# Fitting a nanobody to the helices of a DUF5071 protein

How can a binder cover an oily surface without stranding the polar groups scattered through it? That is the problem posed by this DUF5071 domain-containing protein from Bacteroidota. Its mostly helical site mixes leucines, prolines and aromatic rings with amides and glutamates, which need new partners if they lose their water.

Target sequence: MQPQLPKHKGDLEAIADLKNYSYEQVKPIVPELLTWLQDLNWPVAGPIALYLQSIAKHITDDIIAILRGQDEVWKYWLVLVFGTNATAPIDPKLLAEFKRIATQPTKAEIAEETQELALEVIKKTKT

Starting nanobody: EVQLVESGGGLVQAGGSLRLSCVASGIIIELTIMAWYRQPPGNERDWVATIAGDATRYADSVKGRFTVSRDNAKNTLYLQMNSLEPEDTATYYCWDTYRSIWGQGTLVTVSS

Backbone model:
């Protein structure tokens, strides 16, 4: 079976088997899977985030590209999932981007409270 | 099997306080993203608060009045609601974001 994308924000059936796929099987659709994390209040977003977290080491560059972009809400949710809720050691490249947000935030990153979140990630990784 | 059970709702006068509880089983709430939502009578379900690790975030309408917290030893999520207003009247739900699972809800009624 090939991995499927949701057809809408509530399409839990389409992604029910997502957890069973390897990175190599989802690699072509990772950028689109990441778009579903733009609002973690969407029913499909949490399950997709949980899966993407399990392959986080393979998708570091995809995450960083979003963190350097213009969608401030999307950036907040990515720091929450891959930083605050990380279940494995954070890739050094990704951690460096979290440190940049924590210590040299943009005005938008402050306003969205993303700096606050990145500071908690840095604190957690020191202890 | 994941189960979320809310409690602590009831009737309270405006200006009063309530503390809601959500007891979880089948998951470890410390390891997920938990949220509170509320559904006013005849209206859509609205986001109230989110907690993940030590990070908390609140809807503008409840900032400074509501506090989300958890007790990891009891696997229980809390919502402390202070300075309650009639507009806070709703059924309150806890939600496991990663699993997209709701509790059954607990009714809060705030009278004038």
């Amino acid at each position: 079976m090939q991995p499927q994308l949701p057809k809408h924000k509530g399409d839990l059936e389409a992604i029910a088997d997502l957890k069973n796929y390897s990175y190599e099987q989802v690699k072509p659709i990772v950028p689109e899977l990441l778009t579903w994390l733009q609002d973690l209040n969407w029913p499909v977003a949490g399950p997709i985030a949980l899966y993407l977290q399990s392959i986080a080491k393979h998708i570091t560059d995809d995450i960083i590209a979003i963190l350097r972009g213009q969608d401030e809400v999307w950036k907040y949710w990515l720091v929450l999932v891959f930083g605050t809720n990380a279940t494995a050691p954070i890739d050094p490249k990704l951690l460096a981007e979290f440190k940049r947000i924590a210590t040299q935030p943009t005005k938008a990153e402050i306003a969205e409270e993303t700096q606050e979140l990145a500071l908690e990630v840095i604190k957690k990784t020191k202890t | 099997e994941v189960q979320l059970v809310e409690s602590g709702g009831g009737l309270v006068q405006a200006g009063g306080s309530l503390r809601l509880s959500c007891v979880a089983s089948g998951i470890i709430i410390e390891l997920t993203i938990m949220a509170w939502y509320r559904q006013p009578p005849g209206n859509e379900r609205d986001w109230v608060a989110t907690i993940a690790g030590d990070a908390t975030r609140y809807a503008d309408s409840v900032k400074g009045r509501f506090t989300v917290s958890r007790d990891n030893a009891k696997n229980t999520l809390y919502l402390q609601m202070n300075s309650l207003e009639p507009e806070d009247t709703a059924t309150y739900y806890c939600w496991d974001t990663y699993r997209s699972i709701w509790g059954q809800g607990t009714l809060v009624t705030v009278s004038s």

Numbering runs sequentially along each chain and follows no antibody scheme. All structures here are computed, and all outcomes come from evaluating their interfaces rather than from measurement.

At the start, the binder's Ile33 (CDR1) and Ala52 (CDR2) rest against target Leu80, while its Arg57 pairs with target Glu112. Framework Tyr37 hydrogen-bonds to target Asn41, and CDR3 covers the target's stretch from Leu40 to Gln53. Each variant is built on the best design so far, called the template, and compared with it.

## CDR2 and CDR3 at the interface

Q: What does Ala55Met + Trp95His do?

A: It ranks far lower than the template. Binder Ala55 only grazes target Leu80 and Leu117, and binder Trp95 lies against target Asn41. The edited nanobody cannot be placed reliably, so neither edit can be singled out.

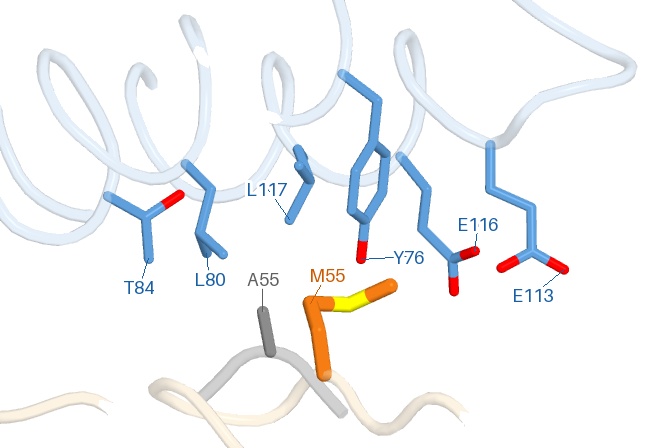
Ala55Met near target Leu80 and Leu117, with the old side chain gray, the new one orange and target residues blue. Here and below, any dashes link polar atoms that lie close in one sampled model; some don't hold up in repeat predictions, and the text doesn't count them.

Q: Does swapping one positive residue for another, Arg57Lys, matter?

A: It scores far above the template and replaces it. Like arginine, lysine lies against target Tyr76 and forms a salt bridge with Glu112, but it adds a hydrogen bond to that glutamate's backbone. Binder Thr50 also comes to rest on target Trp77. The more compact charged group may let CDR2 settle closer.

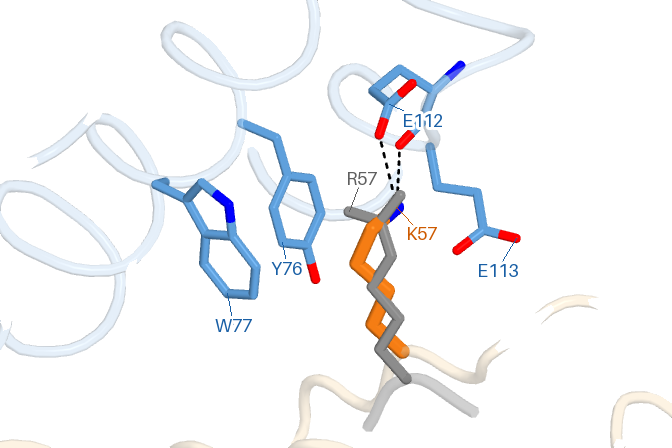
Arg57Lys beside target Tyr76, Trp77 and Glu112.

Q: How does Lys57Leu + Trp95His fare?

A: The calculation strongly disfavors it. No dependable binding geometry emerges. Leucine cannot form the salt bridge to target Glu112, and histidine offers target Leu40 and Asn41 less surface than tryptophan does, so either edit could be responsible.

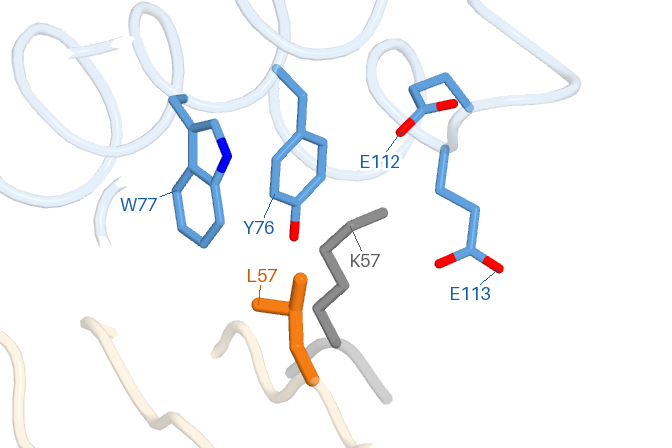
Lys57Leu beside target Tyr76 and Glu112.

Q: What about Thr50His + Thr97Ile?

A: This pair ranks higher, and both edits are carried forward. Binder His50 keeps threonine's contact with target Trp77 and adds packing and a hydrogen bond with Tyr76. Binder Ile97 meets target Leu40 as threonine does, but with a wholly nonpolar side chain, and binder Lys57 now reaches target Glu113. Either edit may contribute.

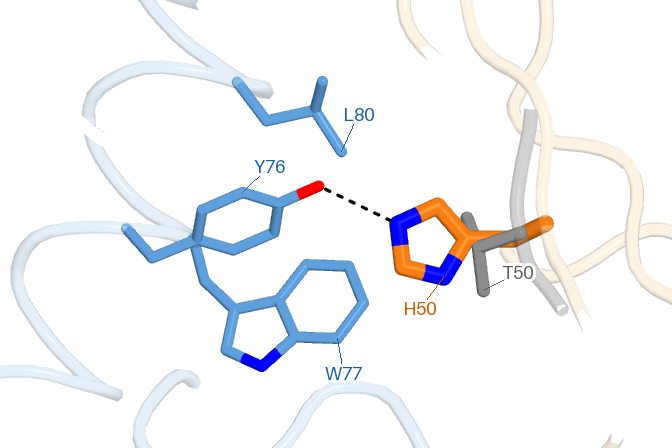
Thr50His with target Tyr76, Trp77 and Leu80.

Q: Where does Gly53Asp + Ile97Thr land?

A: It ranks about level, and the template stays. Binder position 53 goes from brushing target Asn85 to a salt bridge with target Lys124, while Thr97 still touches target Leu40. The edits may each matter little, or they may cancel.

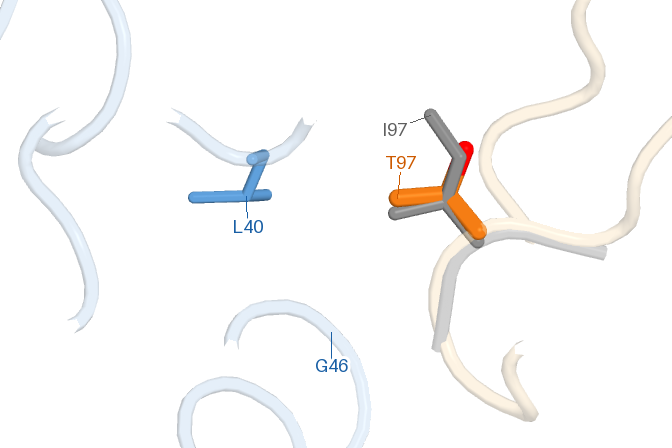
Ile97Thr beside target Leu40 and Gly46.

Q: What follows from Lys57Tyr + Ser100Gly?

A: The pair is expected to reduce affinity sharply. The modelled complex is too uncertain to read. Tyrosine lacks the charge that pairs with target Glu112, while glycine removes a serine that contacts target Leu12 and Pro47 and hydrogen-bonds to the Pro43 backbone. Both losses are plausible causes.

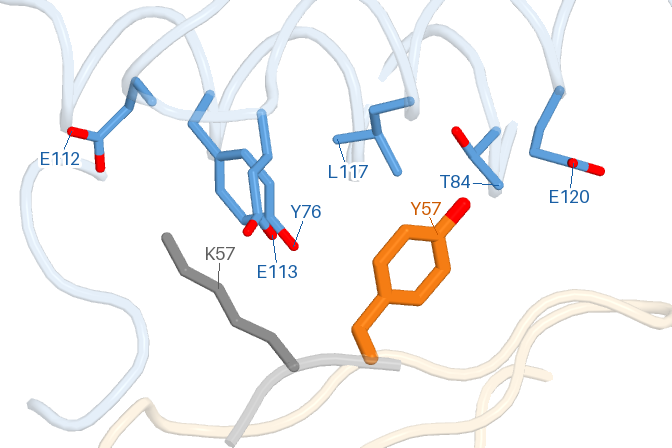
Lys57Tyr near target Tyr76, Glu112 and Glu113.

## Around target Leu80 and the edges of the site

Q: What happens with Thr32Leu alone?

A: It scores far below the template. In CDR1, Thr32 only skims target Asn85, and leucine finds no lasting partner. The contacts do not explain so large a drop.

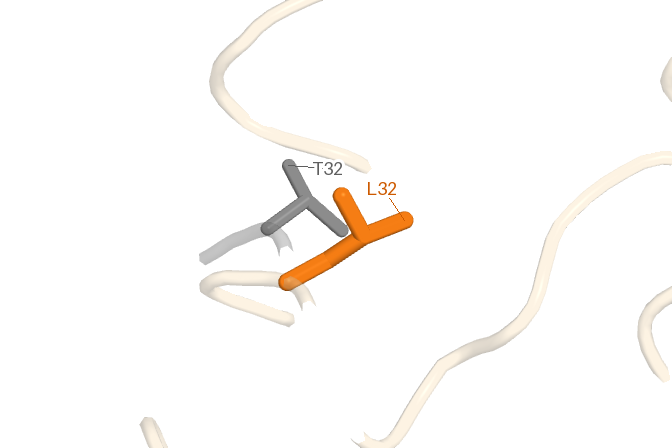
Thr32Leu, with no target residue near enough to draw.

Q: How does the site take added aromatic rings, Ala52Phe + Ile97Tyr?

A: The combination is computed to be highly unfavorable. Binder Phe52 lies on target Thr84 and Asn85 instead of Leu80. Binder Tyr97 keeps target Leu40, reaches Trp77 and Asn41, and hydrogen-bonds to the latter. Extra contacts need not mean a better fit, and one or both rings may be too bulky.

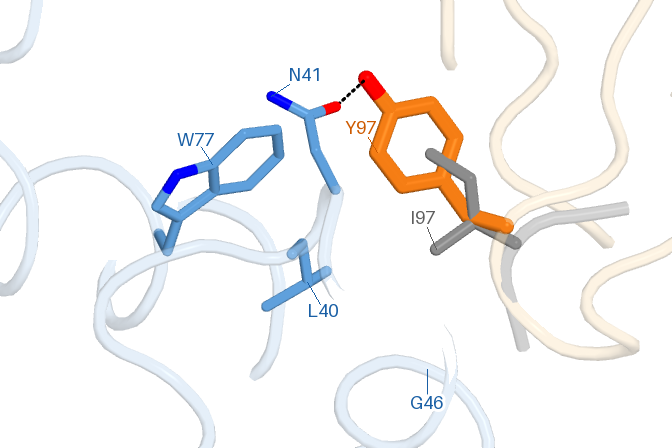
Ile97Tyr among target Leu40, Asn41 and Trp77.

Q: And Ala52Gly + Ser100Asn?

A: This variant is favored by the calculation and becomes the template. Binder Gly52 trades packing on target Leu80 for glancing contact with Leu80, Thr84 and Asn85. Binder Asn100 keeps target Pro47 but gives up Leu12 and the bond to Pro43, while binder Trp95 regains packing on target Asn41. These contacts hardly explain the gain, though glycine may let CDR2 relax.

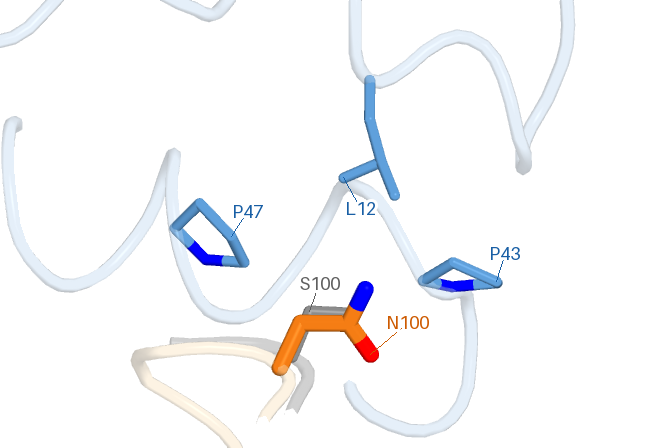
Ser100Asn with target Leu12, Pro43 and Pro47.

Q: What does lengthening an acid, Asp54Glu, do?

A: The ranking is essentially unchanged, so Asp54 stays. This CDR2 aspartate sits near the like charge of target Glu120, which the new glutamate only just reaches. The negative charge remains, which may be why little changes.

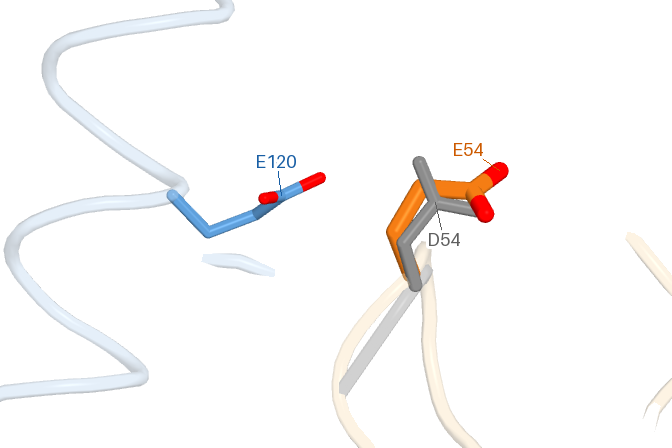
Asp54Glu near target Glu120.

## Target Leu50, Tyr76 and their neighbors

Q: How does Thr32Asp + Tyr98Ile compare?

A: It ranks lower. In CDR3, Tyr98 spreads over target Gly46, Ala49, Leu50 and Asn85 and hydrogen-bonds to Gln53 and Asn85. Isoleucine retains only Leu50. Binder position 32 still just brushes target Asn85, and that residue's new contacts with binder Ile33 and the Gly53 backbone apparently do not compensate.

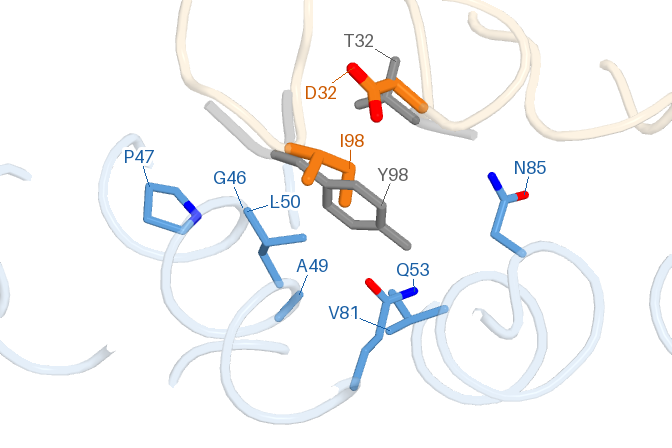
Tyr98Ile and Thr32Asp with target Leu50, Gln53 and Asn85.

Q: What comes of exchanging rings with His50Tyr?

A: The variant scores far below the template. Tyrosine also packs on target Tyr76 and Trp77, hydrogen-bonds to Tyr76 and even reaches Leu80, but binder Lys57 loses touch with target Glu113. The larger ring may nudge its CDR2 neighbors out of place.

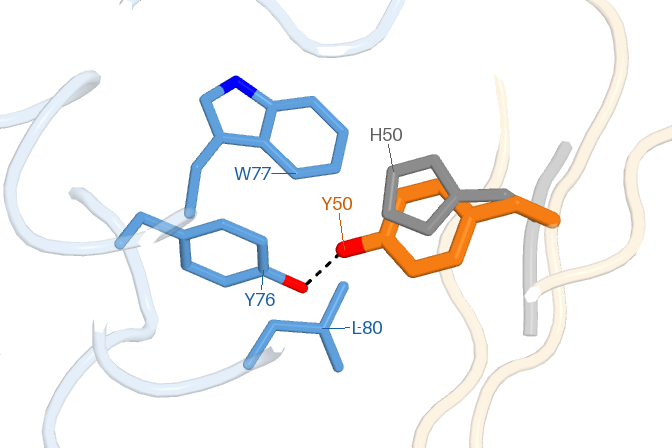
His50Tyr against target Tyr76, Trp77 and Leu80.

Q: What about a small amide in CDR3, Tyr98Asn?

A: It is expected to reduce affinity. Asparagine merely grazes target Gly46, Pro47 and Leu50 and makes none of tyrosine's hydrogen bonds. It is polar, but probably too short to reach those partners.

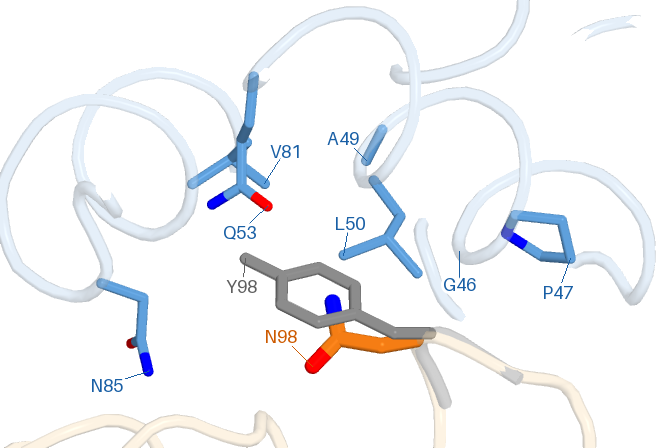
Tyr98Asn near target Gly46, Leu50 and Gln53.

Q: And Tyr98Ile by itself?

A: The calculation disfavors it. Isoleucine again holds only target Leu50, with binder Ile33 picking up target Asn85, so this edit is costly even without Thr32Asp. Together with the asparagine result, this suggests that the position needs both a broad surface and a far-reaching polar tip.

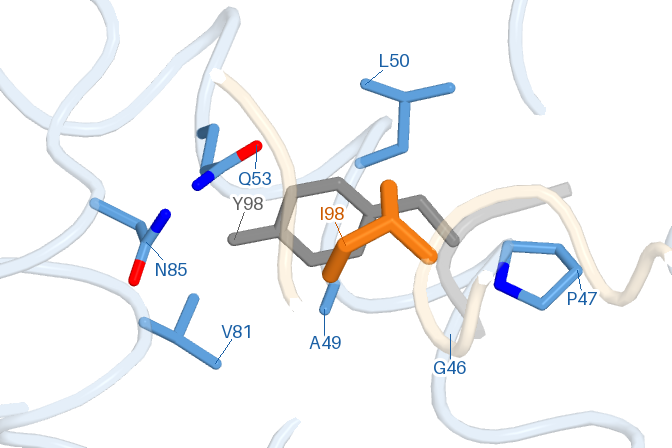
Tyr98Ile near target Leu50, Gln53 and Asn85.

Q: Where does Lys57Arg + Tyr98Lys rank?

A: It ranks far lower. The nanobody shifts on the target, and its Lys98 ends up against target Thr87, near the like charge of target Lys124. Binder Arg57 keeps target Tyr76 and Glu112 but not Glu113. Earlier single edits at these positions suggest that both changes hurt.

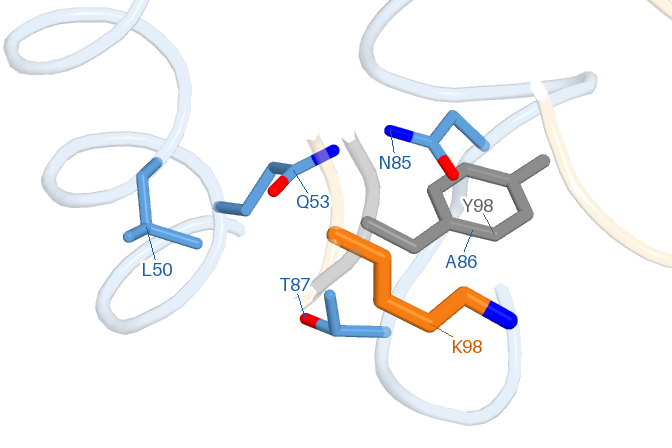
Tyr98Lys near target Asn85 and Thr87, with the old binder laid onto the new pose.

## CDR1 and the neighboring loops

Q: What is the effect of Thr32His + Gly52Ile?

A: It is computed to be very unfavorable. Binder His32 has no stable partner, while Ile52 presses on target Leu80, Thr84 and Asn85. Contacts change elsewhere too: binder Asp54 gains a salt bridge to target Lys123, but binder Lys57 and Tyr98 lose target Glu113 and Ala49, respectively. As with phenylalanine, bulk at position 52 may disturb the wider fit.

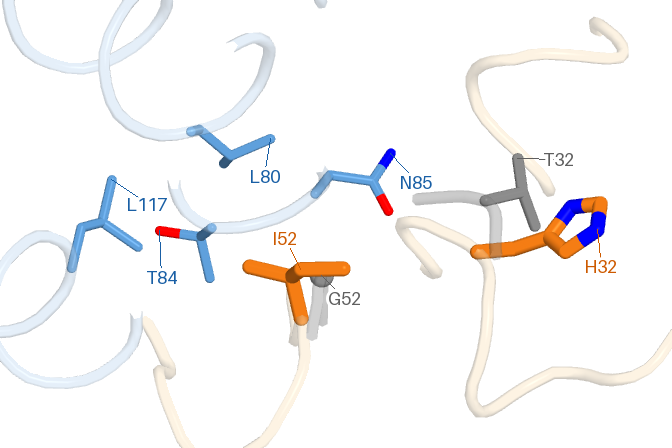
Gly52Ile and Thr32His with target Leu80, Thr84 and Asn85.

Q: How does Leu31Tyr + Ile33Asp do?

A: It scores far below the template. The prediction settles on no trustworthy arrangement. Binder Leu31 hardly meets target Asn85, whereas Ile33 packs against target Leu80. A charge facing that leucine is the likelier culprit, though the edits are not separated.

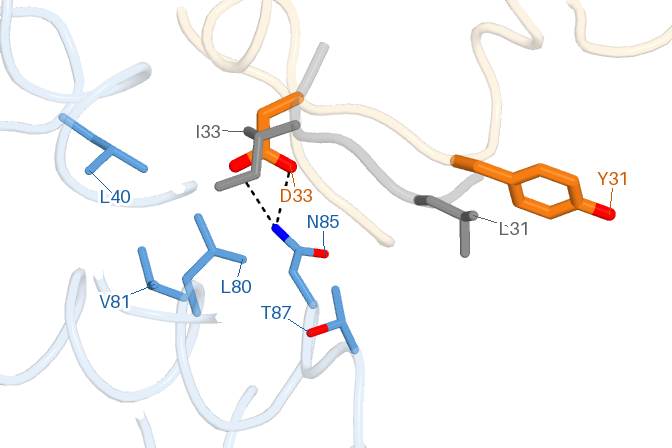
Ile33Asp and Leu31Tyr near target Leu80 and Asn85.

Q: What does Ile29Leu + Thr32Met change?

A: It scores about the same, and the template is kept. Binder position 29 has no persistent target contact either way, and Met32 skims target Asn85 as threonine does. Size alone therefore seems unable to explain the Thr32Leu result.

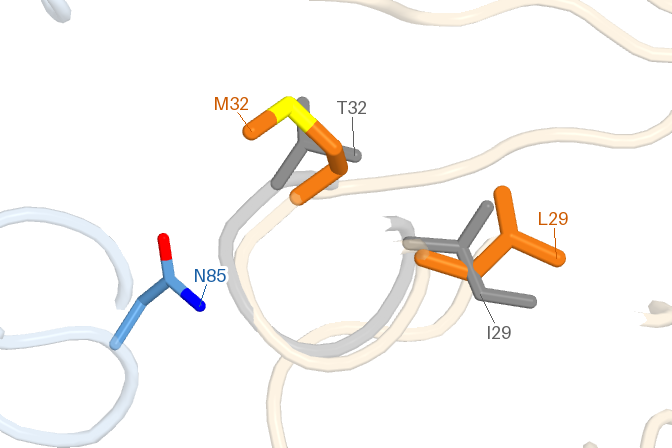
Thr32Met and Ile29Leu with target Asn85.

Q: How does His50Leu + Asn100Tyr turn out?

A: It ranks lower. Binder Leu50 keeps target Trp77 but loses the packing and hydrogen bond with Tyr76, while binder Tyr100 extends from target Pro47 to Leu12 and Pro43. Binder Lys57 and Trp95 lose target Glu113 and Asn41, respectively. The losses may outweigh the added packing.

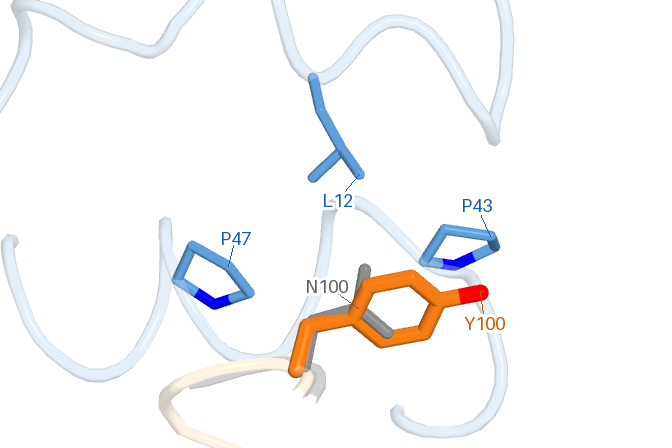
Asn100Tyr with target Leu12, Pro43 and Pro47.

## The whole interface

The best design carries Thr50His + Ala52Gly + Arg57Lys + Thr97Ile + Ser100Asn. It ranks far higher than the start, and its interface is predicted with confidence.

Final sequence: EVQLVESGGGLVQAGGSLRLSCVASGIIIELTIMAWYRQPPGNERDWVAHIGGDATKYADSVKGRFTVSRDNAKNTLYLQMNSLEPEDTATYYCWDIYRNIWGQGTLVTVSS

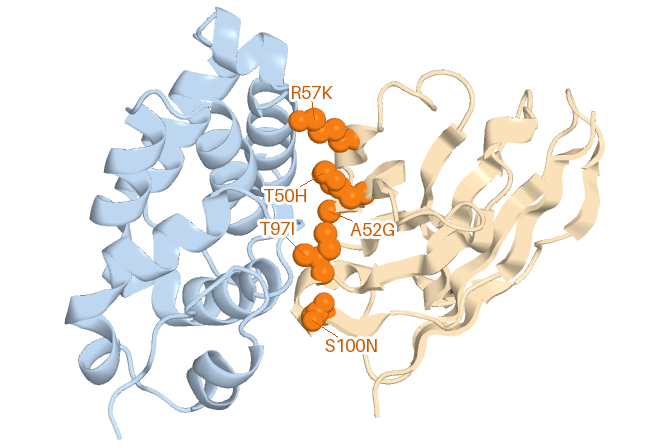
The final complex, with the target pale blue, the binder pale orange and side chains that differ from the start as orange spheres.

What, then, does this target want? In CDR2, the predictions favor Lys57, whose hydrocarbon stem and charged tip suit target Tyr76 and Glu112. Beside it they favor His50, a modest polar ring against target Tyr76 and Trp77. In CDR3 they favor Tyr98, which covers the helix around target Leu50 and hydrogen-bonds to Gln53 and Asn85.

In support, binder Ile33 and Ile97 give target Leu80 and Leu40 nonpolar partners, and binder Tyr37 and Trp95 hold target Asn41. Binder Gly52 and Asn100 are favored as a pair, their separate worth unknown.

The predictions argue against tyrosine at binder position 50, leucine at 32 and smaller side chains at 98. Less certainly, because those edits come in pairs, they also argue against losing the charge at 57, bulk at 52 or 97, an acid at 33 and histidine at 95.